Mutating a minibinder against a DUF1579 domain

The target is a DUF1579 domain-containing protein from the Terrabacteria group.

Target sequence: MIGASAGALGIGAAALSPMTALAADSAGVVGTWDVQITDLSTPGGPATFEGVTTFAPGGVVVSMDSNGPSTGIGSWAKKPGHAFVGRFIQFGFDPQGTSKVVVSVSGKMSEEDSIAGTFTYKVYDLKGHVIFGDGNGTFTGKRFSAA

Starting binder: MSKEDLEKVAKFLEAEAERLGIDLEAVLEEEPFDEEQVKFLEEIAELIAEALDAGSAAGLMSAYLSVGRYFGLTNQKDVVKALSRVVVKPYRA

The two are predicted to dock like this:
């Protein structure tokens, strides 16, 4: 069963510069996004849930979702055409043991305020064995502004 | 597990078998699990019933991963086969 996760306190702040904080609105993929997630690989058929993802300067991504694994922390990179890729790790805490979820995302920003894309994931035990390798889904998101 | 929960989980697994392309009749003829394996799978079936009541996708995934860890299975098809031998077989009997 997924337990309570520690928040992503402090990680995003280290990636932000004073000049970024002085800019008007965020430009590009950098910023925080309110994300709708569809996991196409869940038992029983597709399931939807919400997430919050921050892409920080310096290539750090932090992501949480309402489905309950720990906060994900990882790396992202900008790609041509307002596209982006990223990978992050979450931990799941189940009665039979802790699992590591490695999520890979590929997406694109449009209109400076919307993102959409796909993800895949694999679930590992802590010894590195794959225990589920076919995780996949889609996401859409809207920029989540400070005001 | 109540008779209502047994029916709910059995019907869920029958739908899963259809979704995953499992020949349930063949699966239900496989050799029985030993007593410890049956007890484990029955406990997971109770978690599945709870997850279905709650509408919890995370609970269903957790239950499937637990079966996978216990038996060394890495795909949902094999997990559904194992659960069905313990839940669907007695439900249909």

Every structure and binding outcome here comes from computation, not from measurement.

Round 1 is S66Y+R69D, in binder helix 4. S66 rests against target Q96, while R69 lies along target Q96, G97 and I131 and hydrogen-bonds to the T98 backbone. Basically, the pair pushes predicted binding far downward. Y66 finds a hydrogen bond to target D94, but D69 loses the arginine's contacts and sits near target D125. Repulsion between those acids is a plausible cause, though the tyrosine may contribute. The starting binder remains the parent sequence.

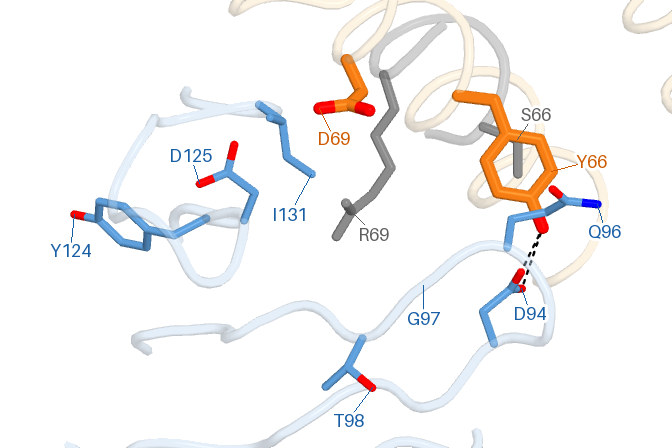
S66Y+R69D near target D94, Q96 and D125, with old side chains gray, new ones orange and target residues blue. Only one of the repeated predictions is pictured each time, with dashes for its possible hydrogen bonds; only those that persist from model to model count as bonds in the text.

Round 2 is F12V, in helix 1, where the phenylalanine lies against target G44. So, versus the parent sequence, the variant is predicted to bind more weakly. V12 makes no lasting contact. Glycine leaves its backbone exposed for a flat ring to cover, and valine is probably too short to reach it.

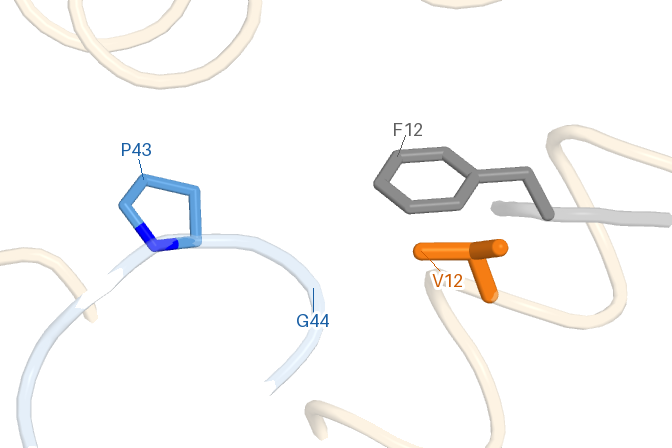
F12V beside target P43 and G44.

Round 3 is E16W+R69V. Binder E16 hydrogen-bonds to the backbone of target G44, and R69 spans target Q96 to T98 plus I131. The computed verdict is strongly destabilizing for binding. The binder cannot be placed reliably, so there are no new contacts to interpret. Losing two long polar side chains at separate patches may be too much at once.

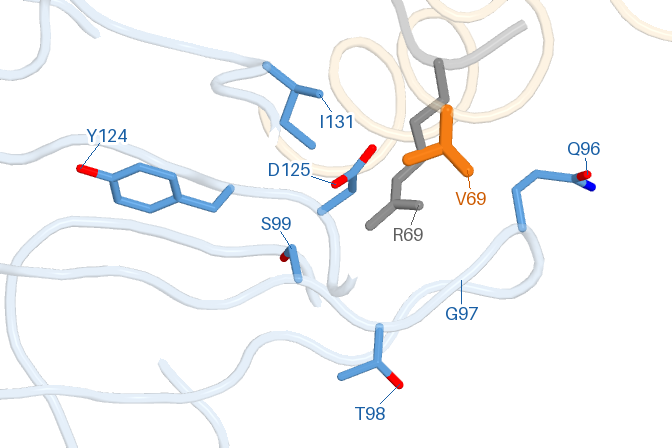
R69V with target Q96, G97, T98 and I131.

Round 4 is L65Y+S66F. Binder L65 sits on target V123 and I131, and S66 on target Q96. Checked in silico, this looks like a major downgrade. Y65 meets target V123 and F132, and F66 stays on Q96, so the contacts offer no clear explanation. Both rounds with a ring at 66 have fared badly, which casts suspicion on bulk there without proving it.

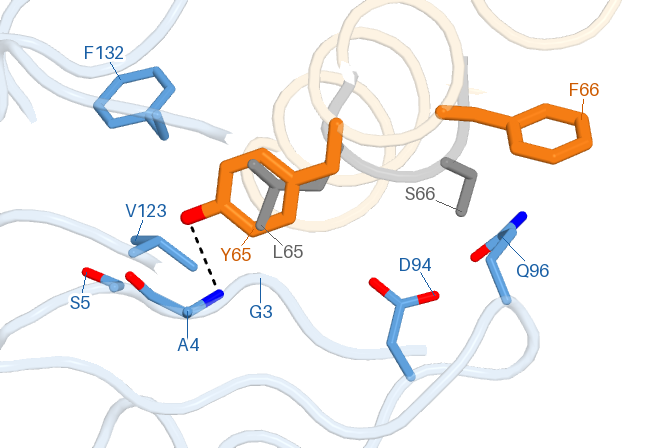
L65Y+S66F near target Q96, V123 and F132.

Round 5 is M61Q+Q76L. Both old residues touch target P43 and F132, and Q76, in helix 5, also hydrogen-bonds to the target S41 backbone. After these mutations, the binder is expected to hold on more tightly than the parent sequence does. Q61 lies against target T42 and P43 and hydrogen-bonds to N67, while L76 covers target S41 and F132. The swap plausibly puts an amide near a polar partner and a hydrocarbon beside an aromatic ring, though neither gets sole credit. Both carry forward.

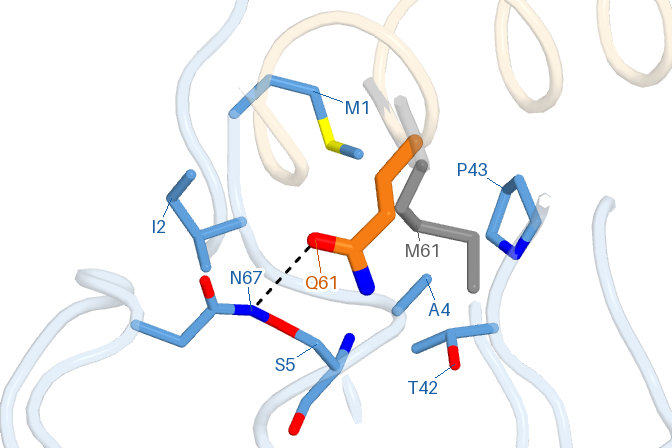
M61Q with target T42, P43 and N67.

Round 6 is F12Y+L76V. Binder F12 covers target G44, and L76 covers target S41 and F132. With both mutations present, predicted binding appears greatly diminished. Y12 stays on G44 and adds a hydrogen bond to its backbone, while V76 keeps only F132. The shorter reach at 76 is the visible loss, but the new hydroxyl could have its own cost.

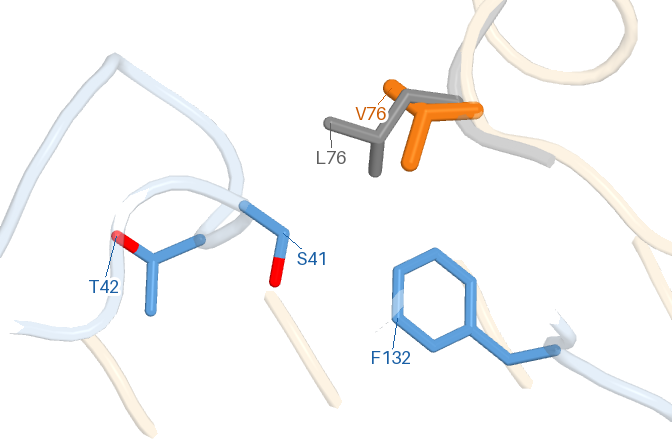
L76V near target S41, T42 and F132.

Round 7 is F40E, in helix 3, at a position with no persistent target contact. Basically, it pushes modelled binding upward. E40 doesn't engage the target either, although binder R69 now forms a salt bridge with target D94. The effect is presumably indirect, perhaps through how the helices settle, and the local contacts don't account for it. F40E joins the parent sequence.

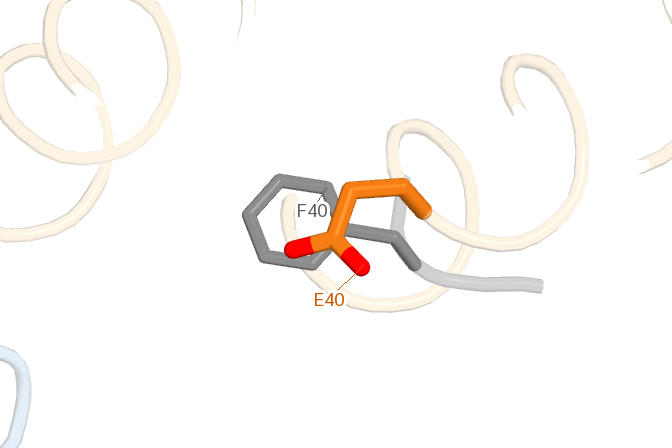
F40E, with no target residue close enough to draw.

Round 8 is G68N+A93Q. Binder G68 just grazes target I131, and A93, at the chain's end, has no regular partner. So, variant versus parent sequence, the prediction is about the same binding. N68 leans on I131 and hydrogen-bonds to its backbone, while Q93 stays uninvolved. Binder T74 loses its packing on target I131 and F132, which may cancel the gain. Neither mutation is kept.

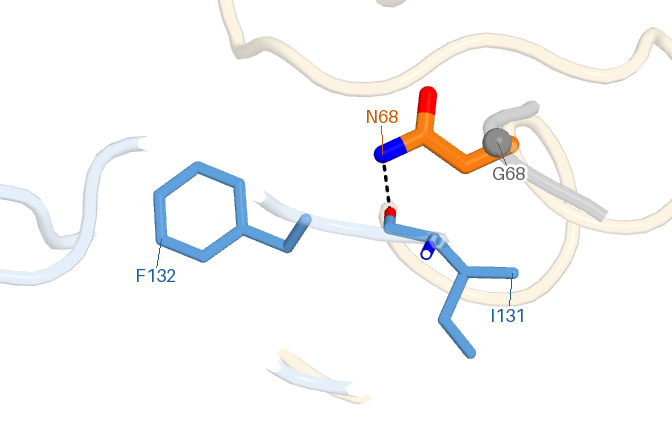
G68N next to target I131 and F132.

Round 9 is R19L, in helix 1, where the arginine rests on target G45. The computed verdict is destabilizing for binding. L19 only brushes target G44 and G45, and the salt bridge from binder R69 to target D94 disappears. Arginine's length and polar tip probably suit this exposed stretch of backbone better.

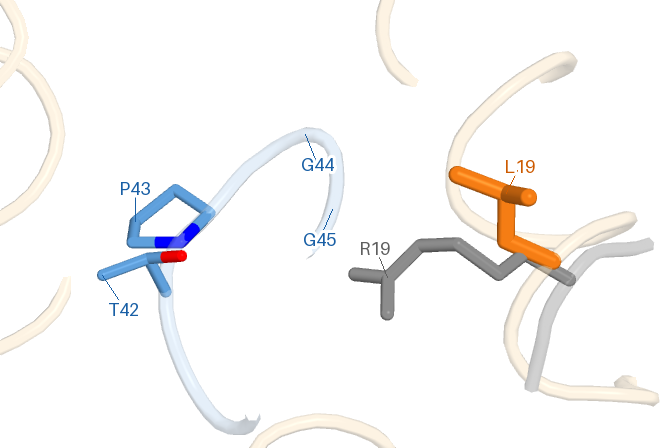
R19L by the target loop from T42 to G45.

Round 10 is Y64F+L65Y. Binder Y64 sits on target P43, and L65 on target V123, I131 and F132. Checked in silico, this looks like an upgrade. F64 keeps P43, Y65 contacts V123 and F132, and binder F12 and A57 pick up target P43 and F49, respectively. Rings generally pack well on proline and on other rings, which may help here. Both mutations carry forward without individual credit. L65Y was also in round 4, so that drop likely reflects S66F or the different background.

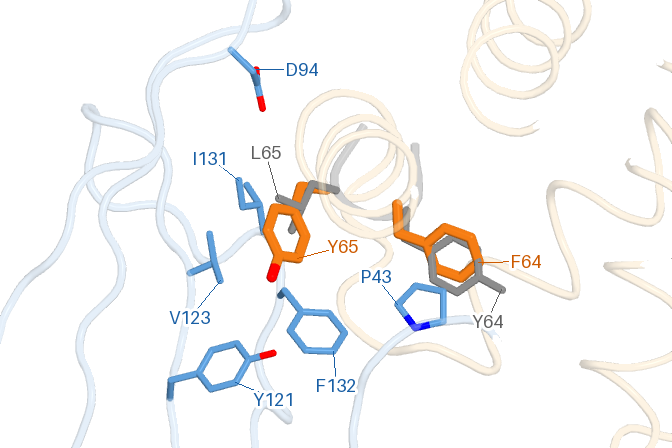
Y64F+L65Y with target P43, V123 and F132.

Round 11 is A57L+T74S. Binder A57 touches target F49. T74, in a loop, rests on target V130, I131 and F132 and makes a backbone-to-backbone hydrogen bond with G133. After these mutations, the binder is predicted to hold on about as tightly as the parent sequence does. L57 shifts to target T42, A47 and N67. S74 loses F132 but retains the backbone bond, which needs no particular side chain. The parent sequence is unchanged.

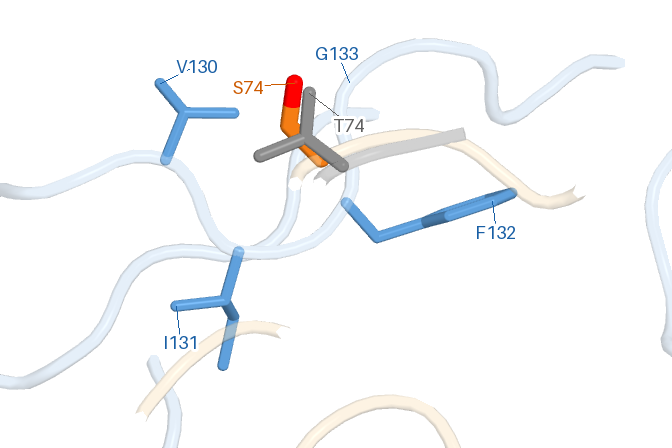
T74S along target V130 to G133.

Round 12 is R19H+L76M. Binder R19 touches target G45, and L76 now nestles among target S41, T42, P43 and F132. With these mutations, modelled binding appears diminished. H19 has no stable contact, and M76 keeps only P43 and F132. Either could be responsible, since histidine lacks arginine's reach and methionine lacks leucine's branched shape.

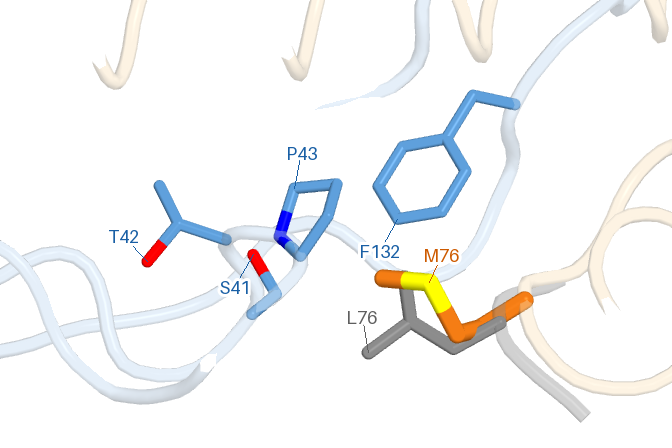
L76M among target S41, T42, P43 and F132.

Round 13 is L60V, at a helix 4 residue that packs against target P43. Basically, it pushes predicted binding downward. V60 still touches P43, but binder A57 loses target F49, and Q61 loses target T42 and a hydrogen bond it has been making to D39. The smaller side chain may seat the helix differently, and valine is also a poorer helix former.

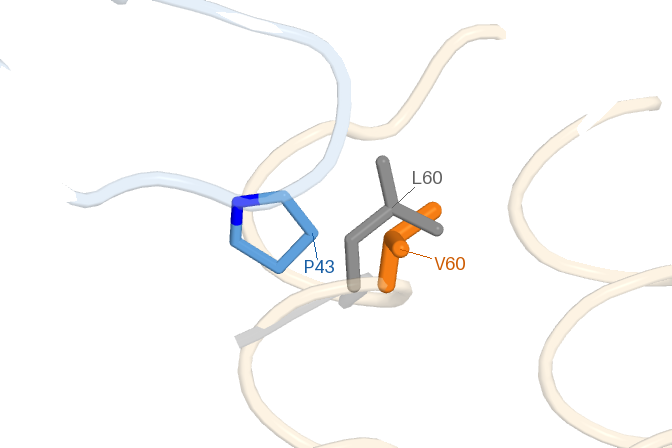
L60V against target P43.

Round 14 is G68S, at the glycine that skims target I131. So, against the parent sequence, computed binding comes out about equal. S68 contacts I131 and hydrogen-bonds to its backbone, while binder T74 again loses I131 and F132. As in round 8, positions 68 and 74 seem to compete for one patch, so the added bond buys little. The glycine stays.

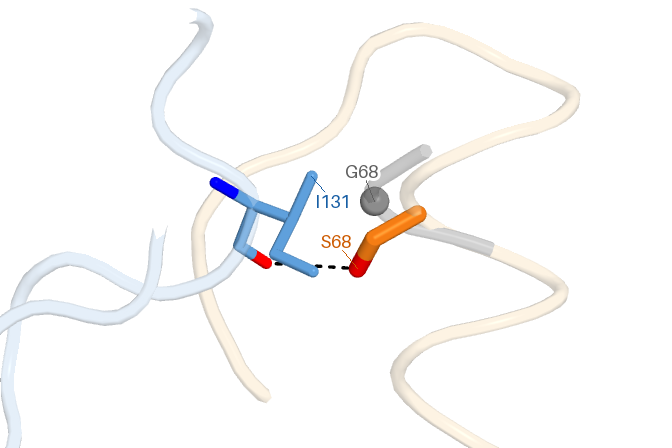
G68S beside target I131.

Round 15 is Q61H+F64W. Binder Q61 hydrogen-bonds to target D39 and N67 and touches T42, while F64 sits on target P43. The predicted verdict is destabilizing for binding. H61 keeps D39 and touches target T42, P43 and F132, but loses N67. W64 stays on P43 with no new partner. The missing hydrogen bond or the extra bulk could be the cause.

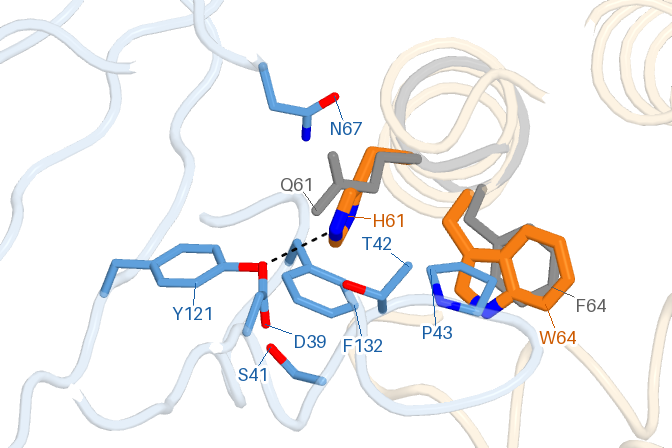
Q61H+F64W near target D39, P43, N67 and F132.

Round 16 is Q61W alone, replacing that same amide between target D39 and N67. Checked in silico, it looks like a large downgrade. W61 spreads over target S41, T42, P43 and F132 but makes neither hydrogen bond, and binder F12, A57 and L76 each lose a contact. The big ring probably crowds its neighbors while leaving the target's polar groups unserved.

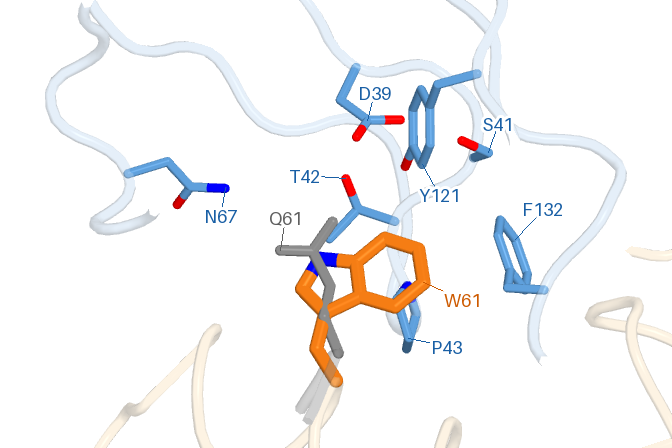
Q61W with target D39, T42, P43, N67 and F132.

Round 17 is E16M+L76F. Binder E16 touches target G44 and hydrogen-bonds to its backbone, and L76 contacts target S41 through P43 plus F132. After these mutations, the binder is expected to hold on more loosely than the parent sequence does. M16 touches target P43 but loses the hydrogen bond, and F76 gives up S41 and T42. Every replacement for L76 has lost that coverage, suggesting that shape matters, although each came with a second mutation.

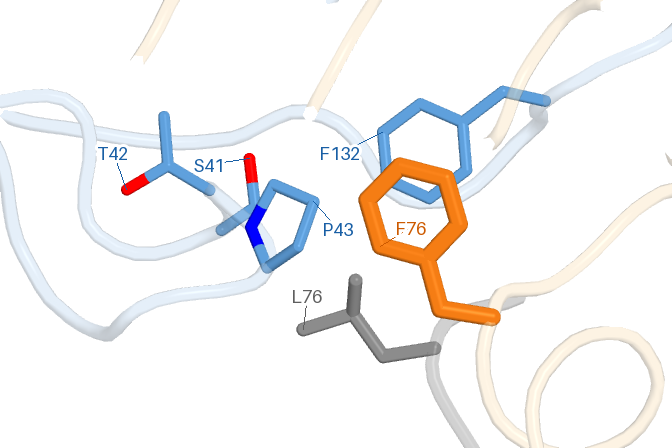
L76F beside target S41, T42, P43 and F132.

Round 18 is A57L by itself, at the alanine touching target F49. In its presence, predicted binding appears essentially unaffected. L57 keeps F49 and adds target T42 and N67, but binder Q61 loses target D39 and T42, as in round 11. This looks like an even trade, and the alanine stays.

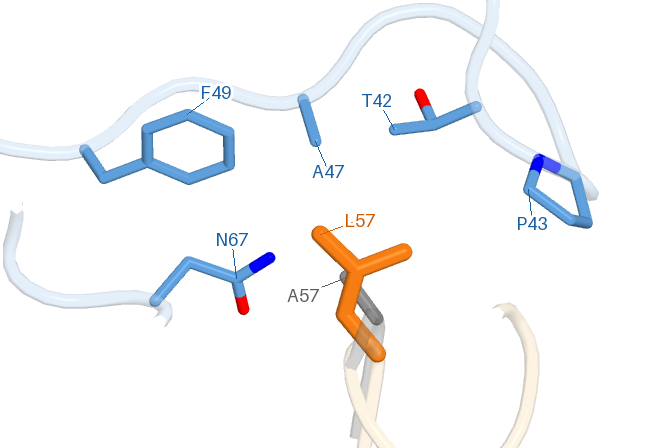
A57L near target T42, F49 and N67.

Round 19 is R69F. In the current parent sequence, the arginine lies on target G97 and I131. Basically, the mutation pushes modelled binding downward. F69 contacts target Q96, D125 and I131, placing a nonpolar ring beside an acid. A flexible, positive side chain probably suits this neighborhood better, consistent with rounds 1 and 3.

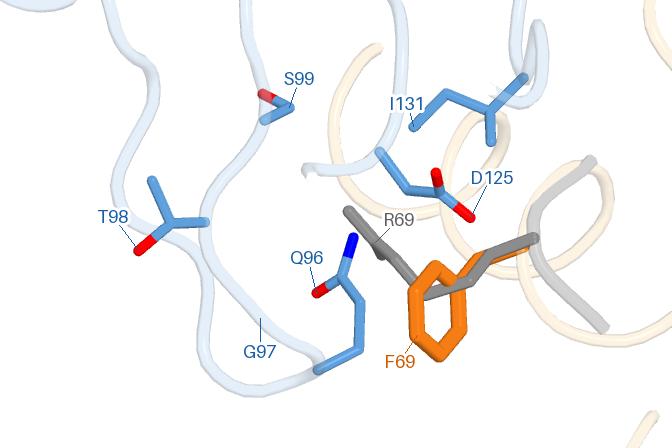
R69F with target Q96, G97, D125 and I131.

The best design overall is the round 10 variant, carrying F40E+M61Q+Y64F+L65Y+Q76L. It is predicted to bind far better than the starting binder, with a confidently modelled interface.

Final binder: MSKEDLEKVAKFLEAEAERLGIDLEAVLEEEPFDEEQVKELEEIAELIAEALDAGSAAGLQSAFYSVGRYFGLTNLKDVVKALSRVVVKPYRA

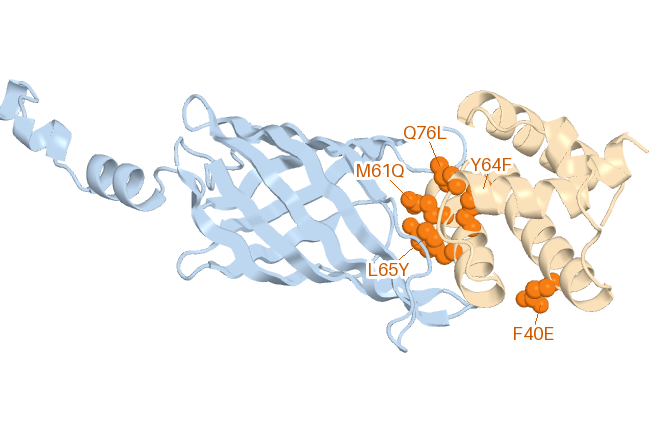
The final complex, with the target pale blue, the binder pale orange and side chains that differ from the start as orange spheres.

For this target, the predictions favor a binder that wraps the loop from S41 to G45. Target P43 is surrounded by binder F12, L60, F64 and L76, so the preference is for rings at 12 and 64 and leucines at 60 and 76. The target's exposed G44 and G45 suit long polar side chains, here binder E16 and R19. Binder position 61 favors an amide that can reach target D39 and N67.

On the other side, target V123 and V130 through F132 offer a nonpolar surface for binder Y65 and T74, with the latter's backbone bonding to target G133. Binder S62 hydrogen-bonds to target D94, and position 69 favors arginine near the target's acids. Away from the interface, glutamate is favored over phenylalanine at binder position 40.

The predictions argue against shortening binder residues 12, 19 or 60, and against large rings at 61 or 69. With less certainty, because those mutations came in pairs, they also disfavor rings at 66, an acid at 69, and replacing E16 or L76. Adding contacts at 57 or 68 brings no predicted gain, apparently because neighboring residues give up theirs.